# Side-chain changes in a minibinder against a Verrucomicrobiota lipoprotein component

The site posed a problem of mixed chemistry: a binder had to cover nonpolar side chains on strands, loops and a helix while accommodating the charged groups among them. The target was an ABC-type transport auxiliary lipoprotein component domain-containing protein from Verrucomicrobiota, possibly a single domain of it. All structures and binding effects were computed rather than measured, and may be mistaken.

Target sequence: MNRLPASRAASLLAVALTAAGCASYQLGPVNPAIPAGQAVEVGLFQNATPLPGLAESVNASIRRELQRDGTFALATADDGDVLLTGSIDTYRRSPVSFQPRDILTVRDFEVELITRVRAAEKATGQVLLDRELTGRTTVRLGGDLASAERQALPLLANDLAKQAVALLAEGGW

Starting binder: SSELEEELRELKETVKVLKEELQGYGATILYLKRTGGPEEAIRIADRLWQRTFDMILEYERMIREVKARM

The two are predicted to dock like this:
């Protein structure tokens, strides 16, 4: 019995299909205007980072920002006109500042959340928006780093949500 | 002192040392970026900063676990 021909070919094809499926970052259409008052359904945001809870924070922040912004209605029953989804791809941190007048003491670090956001018209599947966004916030070094990082997550999610909703509203002015 | 109290003390001292190392790596990164230092040196310092940050998070987790058993 051949050990390799069908299973190896299927594995290679599956890898190729997966790589092609990840081409969601390919150049998409220019974000067309979305009529005000359309209902936006916030779908699942995949979390590819090791930090738990990001998907829930981002989702909640986007819903809150949609209501606060007011350009679009928030869909609550899986019946929106536009489906907003995404992938939280990267969490990054880096030092960003010294204490005033002390170049030997780092005061803050910046955290970044790199997220691909996709909006599609539900009826047709037409892509309206496919962009990489970076949420950012600054965190004080000091005390318990796990607590500081955990407290930063809502701030990252809020910054990302503001960018996403603003971008979704682009051209609707 | 109990075995847990001694373990807690040792974990906290380790975190203190790691935070000093984190400060050193962070200052090195910021200095090299400000002065236009070699990109490779910045990447090395960044790797050490990230590793040290992750070690601190792990030790903080262990501290929480020890405190929960006390």
């Amino acid at each position: 019995m051949n050990r390799l021909p069908a299973s190896r070919a299927a594995s290679l094809l599956a890898v190729a299909l997966t790589a092609a499926g990840c081409a969601s970052y390919q150049l998409g259409p220019v974000n067309p205007a979305i009529p005000a008052g359309q209902a936006v359904e916030v779908g699942l945001f995949q979390n590819a980072t090791p930090l738990p809870g990001l998907a829930e924070s981002v989702n909640a922040s986007i819903r809150r920002e949609l209501q606060r912004d007011g350009t679009f209605a928030l869909a609550t029953a899986d019946d929106g006109d536009v489906l907003l989804t995404g992938s939280i791809d990267t969490y990054r941190r880096s030092p960003v500042s010294f204490q005033p007048r002390d170049i030997l003491t780092v005061r803050d670090f910046e955290v970044e959340l790199i997220t691909r956001v996709r909006a599609a018209e539900k009826a047709t599947g037409q892509v309206l928006l496919d962009r990489e966004l970076t949420g950012r916030t600054t965190v004080r070094l000091g005390g318990d780093l796990a607590s500081a990082e955990r407290q930063a997550l809502p701030l990252l999610a809020n910054d990302l949500a503001k960018q996403a909703v603003a971008l979704l509203a682009e051209g609707g002015w | 002192s109990s075995e847990l109290e001694e373990e807690l003390r040792e974990l906290k001292e380790t975190v203190k040392v790691l935070k000093e190392e984190l400060q050193g790596y962070g200052a090195t990164i910021l200095y090299l970026k400000r002065t236009g230092g070699p990109e490779e040196a910045i990447r090395i310092a960044d790797r050490l900063w990230q590793r040290t940050f992750d070690m601190i998070l792990e030790y903080e987790r262990m501290i929480r676990e020890v405190k929960a058993r006390m």

The 70-residue binder met the target with two helices. Each round modified the incumbent, the best design to that point. All residues numbered above 90 belong to the target, and the others discussed belong to the binder.

## Lys19Val and Gln23Ala

The predicted effect of Lys19Val with Gln23Ala on binding was positive. On the first helix, Lys19 had hydrogen-bonded to the backbone of target Gly143, whereas valine only grazed Arg107 and Leu141. Ala23 kept the contact with Thr105 but lost the glutamine's packing and hydrogen bond to Val106. Shorter side chains may have seated the helix more comfortably against these loops. Both changes were carried forward.

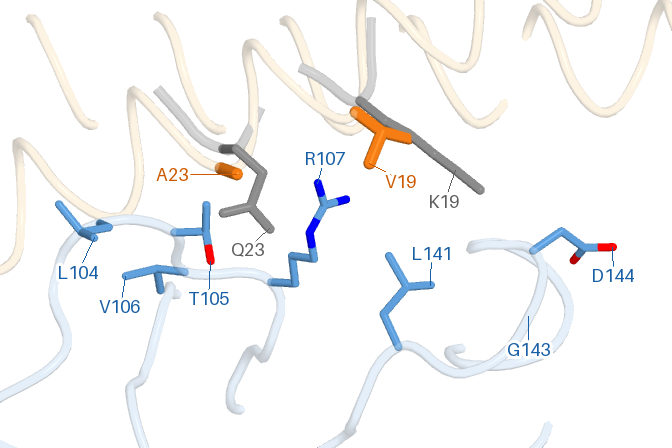
Gln23Ala and Lys19Val near target Thr105, Val106, Leu141 and Gly143, with old side chains gray, new ones orange and target residues blue. Here and below, any dashes link polar atoms that lie close in one sampled model; the description keeps to bonds found in a majority of the models.

## Leu30Val, Asp54Gln and Glu60His

Leu30Val, Asp54Gln and Glu60His: a much worse binder, by prediction. Val30 retained Val106 but no longer reached Val96 or Ser97. On the second helix, neutral Gln54 gave up the salt bridge to target Arg93, and His60 lost the glutamate's hydrogen bonds to the Leu145 and Ala146 backbone. Any of these losses could have contributed.

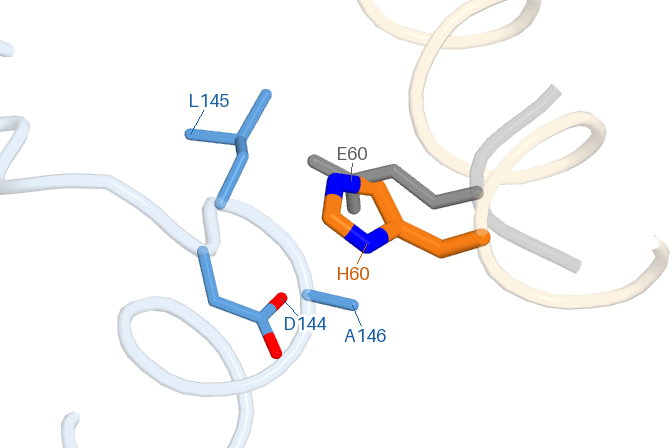
Glu60His beside target Asp144, Leu145 and Ala146.

## Trp49Phe

In a word, the prediction for Trp49Phe was worse. This second-helix position packed against target Arg93, Ser94, Pro95 and Phe109 both before and after, so the contacts offered little explanation. The smaller ring may have covered the strand surface less fully.

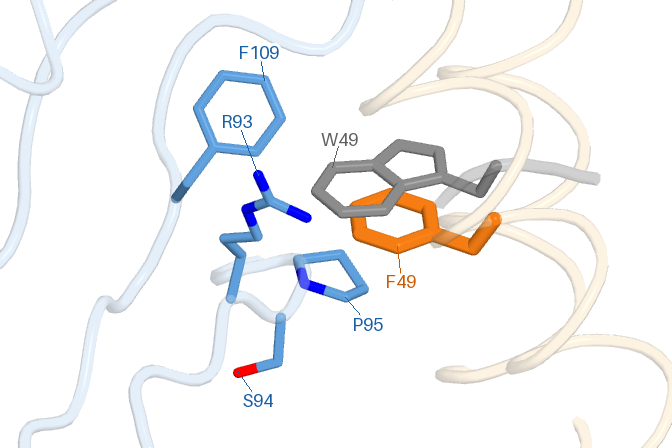
Trp49Phe against target Arg93, Ser94, Pro95 and Phe109.

## Gln50Lys and Glu60Pro

The computed effect of Gln50Lys with Glu60Pro was negative. Gln50 had hydrogen-bonded to the backbone of target Arg93; lysine hardly met that residue and shared its positive charge. Pro60 kept only a glancing contact with Ala146, losing the backbone hydrogen bonds, and proline also tends to disrupt helices.

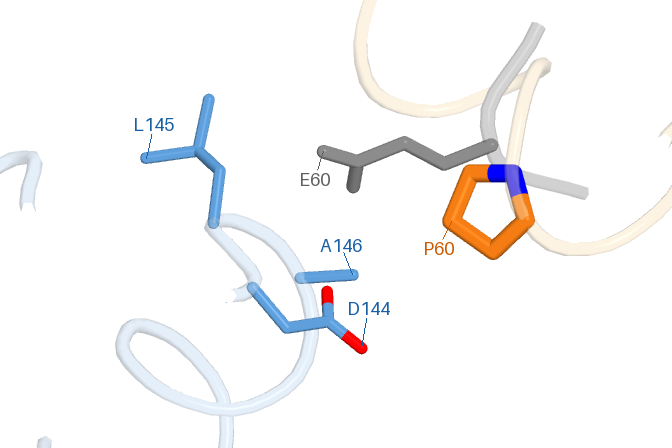
Glu60Pro near target Asp144, Leu145 and Ala146.

## Trp49Phe, Phe53Asn and Glu60Asp

Trp49Phe, Phe53Asn and Glu60Asp gave a far worse predicted binder. No reliable binding arrangement emerged, so new contacts could not be assessed. Phe53 had lain against target Arg93, Phe109, Leu145 and Glu149. Replacing it with a small polar residue, while shrinking positions 49 and 60, plausibly removed too much of the second helix's binding face.

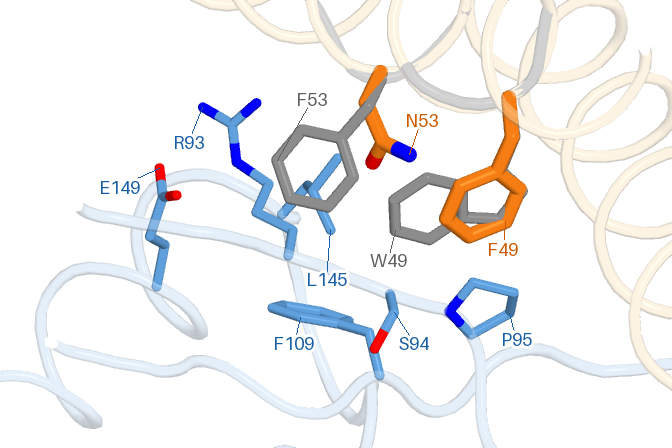
Trp49Phe and Phe53Asn laid onto the earlier design's pose, near target Arg93, Pro95, Phe109 and Leu145.

## Trp49Leu

Put briefly, the prediction for Trp49Leu was much worse. Leucine kept target Arg93, Pro95 and Phe109 but lost Ser94, and neighboring Phe53 lost Glu149. New contacts from binder Leu22 and Leu30 did not compensate. With phenylalanine at 53, position 49 appeared to need a large ring.

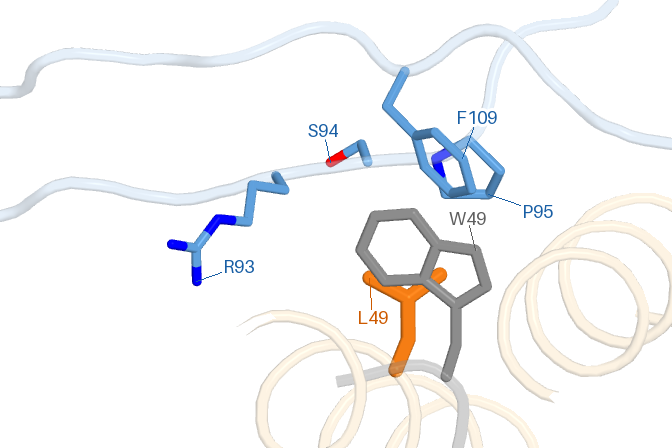
Trp49Leu against target Arg93, Ser94, Pro95 and Phe109.

## Gly26Trp and Trp49His

The predicted effect of Gly26Trp with Trp49His was strongly negative. The complex could not be placed with confidence. Gly26, on the first helix, had only brushed target Pro95 and Val106, but may have left no room for an indole. Histidine also put a smaller, more polar ring where Trp49 had covered Pro95 and Phe109.

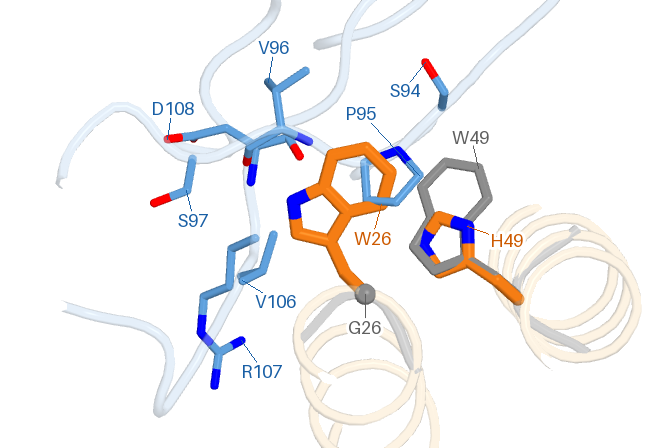
Trp49His and Gly26Trp laid onto the earlier design's pose, near target Ser94, Pro95 and Val106.

## Val15Leu, Trp49Leu and Phe53Trp

Val15Leu, Trp49Leu and Phe53Trp: a better binder, as modelled. Trp53 extended the phenylalanine's packing to target Val111 and Val139 and hydrogen-bonded to Glu149, something a phenyl ring cannot do. Leu49 touched only Pro95 and Phe109, while binder Leu22 gained Phe109 and Leu141. Position 15 had no persistent target contact before or after.

Since Trp49Leu alone had been strongly unfavorable, its value evidently depended on context. The likeliest reading was that Trp53 supplied the missing bulk, although it was not tested separately. All three changes entered the incumbent.

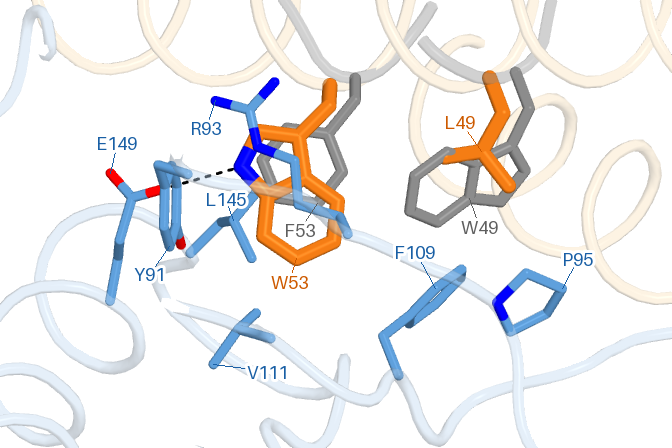
Phe53Trp and Trp49Leu among target Arg93, Pro95, Phe109, Val111, Leu145 and Glu149.

## Ile56Trp

The prediction for Ile56Trp, in short, was far worse. Isoleucine had packed on target Leu145, and tryptophan added Ala146 and Glu149. However, the binder shifted: the first helix lost its Glu20 salt bridge to Arg107 and its packing from Leu22 to Phe109 and Ala23 to Thr105. The ring apparently fitted only by displacing the binder.

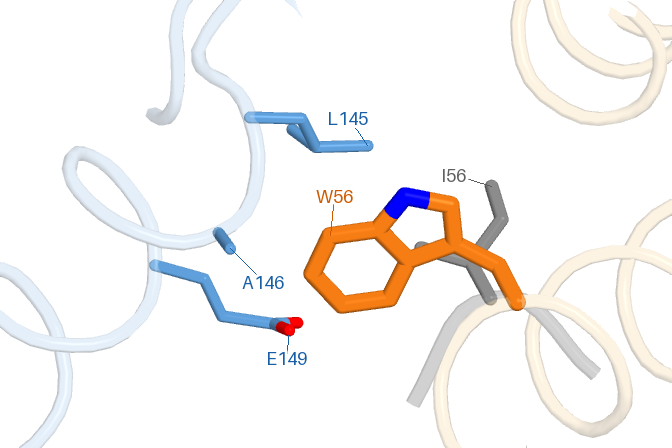
Ile56Trp near target Leu145, Ala146 and Glu149, with the old binder laid onto the new pose.

## Trp53Asp and Glu60Asp

The effect of Trp53Asp with Glu60Asp on predicted binding was strongly negative. Asp53 formed a salt bridge with target Arg93 but abandoned Phe109, Val111, Val139 and Leu145, and placed a negative charge near Glu149. Asp60 exchanged the backbone hydrogen bonds for a salt bridge to Arg150, and the binder moved. New ion pairs seemed a poor substitute for nonpolar burial and backbone bonding.

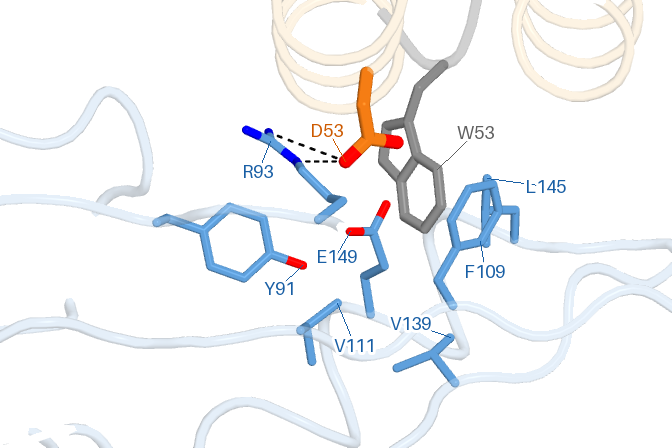
Trp53Asp among target Arg93, Phe109, Val111, Val139, Leu145 and Glu149.

## Val19Met, Ala27Met and Glu60Asn

Val19Met, Ala27Met and Glu60Asn produced a much worse binder in the model. Met19 packed on target Leu141 as valine had, while Met27 kept Leu104 but lost Thr105. Asn60 bonded to the backbone of Ala146 but no longer to that of Leu145. The Glu20 salt bridge and a backbone hydrogen bond between Ala23 and Val106 also disappeared, suggesting that longer side chains had pushed the first helix off the loop.

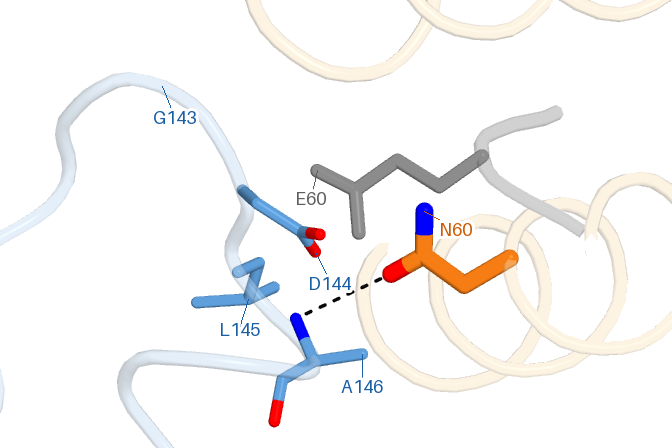
Glu60Asn beside target Asp144, Leu145 and Ala146.

## Ile29Val

In a word, Ile29Val was predicted to be neutral. Both side chains packed from the first helix onto target Pro95, so the extra carbon appeared dispensable. The incumbent kept isoleucine.

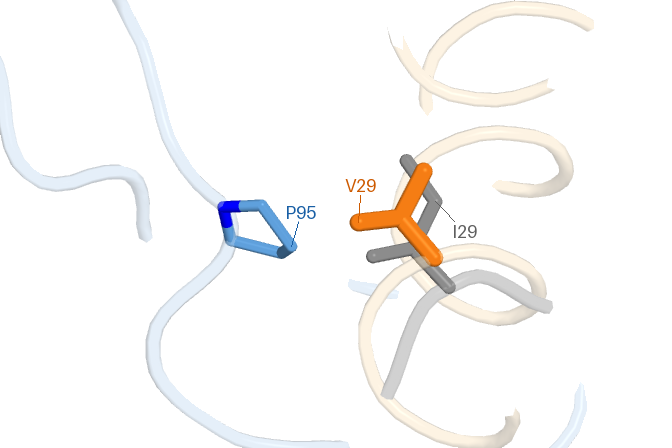
Ile29Val against target Pro95.

## Gly26Leu and Ala27Leu

The computed effect of Gly26Leu with Ala27Leu was strongly negative. Leu26 gained packing on target Pro95 and Phe109, and Leu27 traded Leu104 and Thr105 for Ile103 and Val106. Meanwhile, Ala23 lost Thr105 and its backbone bond to Val106, and Gln50 lost a hydrogen bond to Arg93. Added bulk again seemed to prevent close approach to the loop.

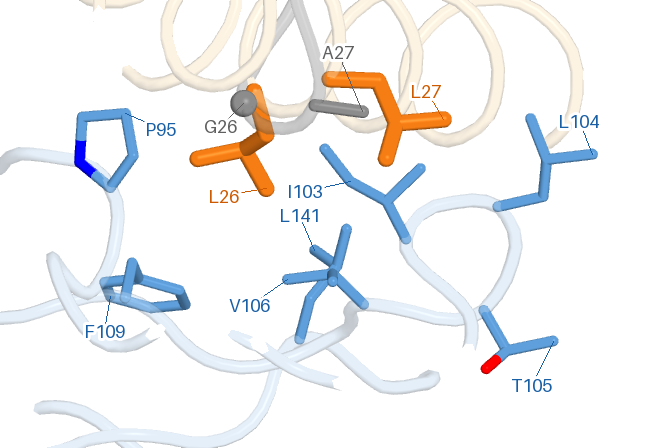
Ala27Leu and Gly26Leu near target Pro95, Ile103, Leu104, Thr105, Val106 and Phe109.

## Ile29Phe

Ile29Phe: essentially no change in predicted binding. The ring packed on target Pro95 as isoleucine had, and binder Arg34 gained a hydrogen bond to the Ser97 backbone. Position 29 thus seemed to tolerate nonpolar residues of varied size. The change was not retained.

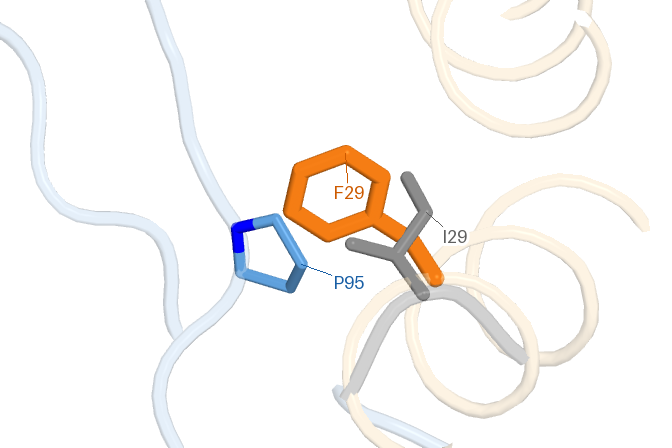
Ile29Phe against target Pro95.

## Gln50Asn

Summed up in a word, the prediction for Gln50Asn was better. Glutamine had hydrogen-bonded to both the side chain and backbone of target Arg93, and asparagine kept only the former bond. Trp53 gained packing on Glu149 and lost Val111. These contacts did not clearly explain the gain, though a shorter amide may cost less to immobilize. Asn50 joined the incumbent.

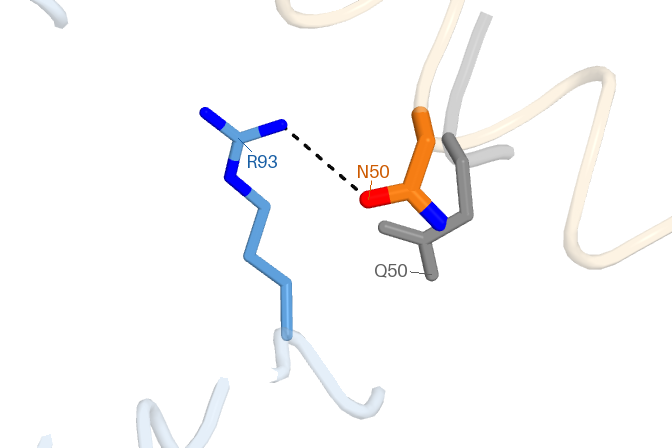
Gln50Asn beside target Arg93.

## Arg34Asp

The predicted effect of Arg34Asp on binding was neutral. On the first helix, arginine had merely skimmed target Pro100, and aspartate made no lasting contact. Charge probably mattered little so far toward the edge, and the incumbent was unchanged.

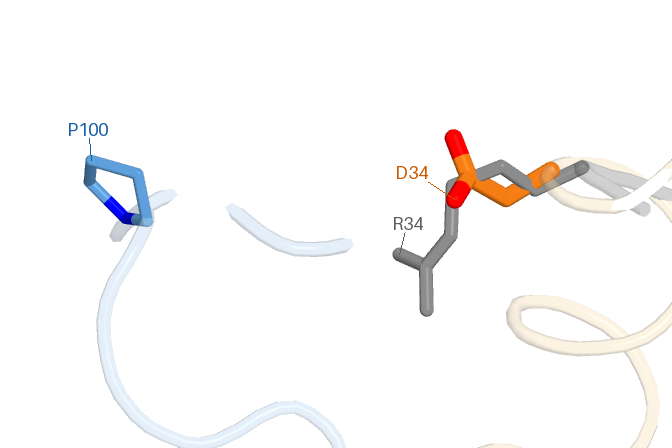
Arg34Asp near target Pro100.

## Leu22Ile

Leu22Ile: a far worse binder, according to the prediction. Leucine had packed against target Phe109 and Leu141, which its isomer scarcely reached. The Glu20 salt bridge, the Ala23 backbone bond and the contact from Ala27 to Thr105 were also lost. Branching closer to the backbone probably spoiled the fit and unsettled the first helix.

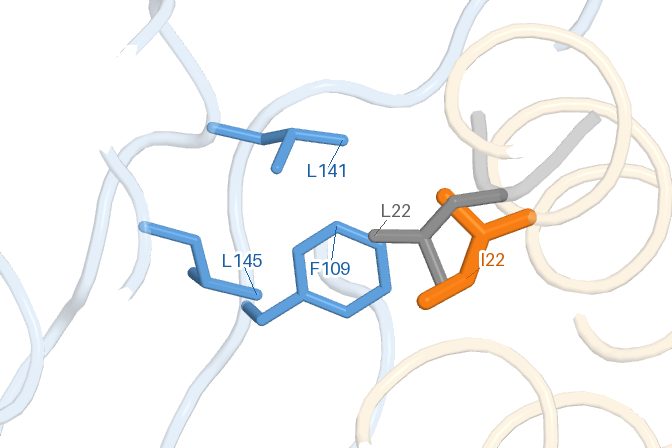
Leu22Ile near target Phe109, Leu141 and Leu145.

## What the predictions favored

The best design carried Val15Leu, Lys19Val, Gln23Ala, Trp49Leu, Gln50Asn and Phe53Trp. It was predicted to bind far better than the start, with a confidently modelled interface.

Final binder: SSELEEELRELKETLKVLVEELAGYGATILYLKRTGGPEEAIRIADRLLNRTWDMILEYERMIREVKARM

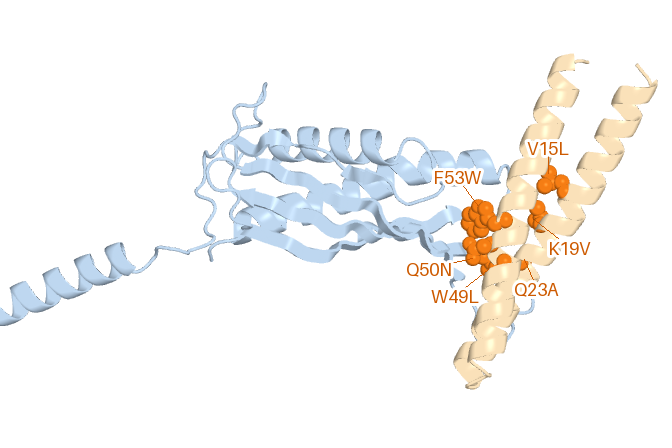
The final complex, with the target pale blue, the binder pale orange and side chains differing from the start as orange spheres.

On the second helix, the predictions favored tryptophan at 53, covering target Phe109, Val139 and Leu145 and bonding to Glu149. Leucine at 49 succeeded only in its company. Asn50 and Asp54 supplied polar partners for Arg93, while Ile56 and Leu57 covered Leu145. Glu60 bonded to the Leu145 and Ala146 backbone despite nearby Asp144; every variant replacing it fared worse, though each carried other changes.

On the first helix, they favored leucine at 22, Val19 and Leu30 for nonpolar packing, Glu20 opposite Arg107, and small residues at 23, 26 and 27 along the target loop. Positions 29 and 34 were tolerant. The predictions argued against bulk at 26, 27 or 56, small polar residues at 53, and isoleucine at 22.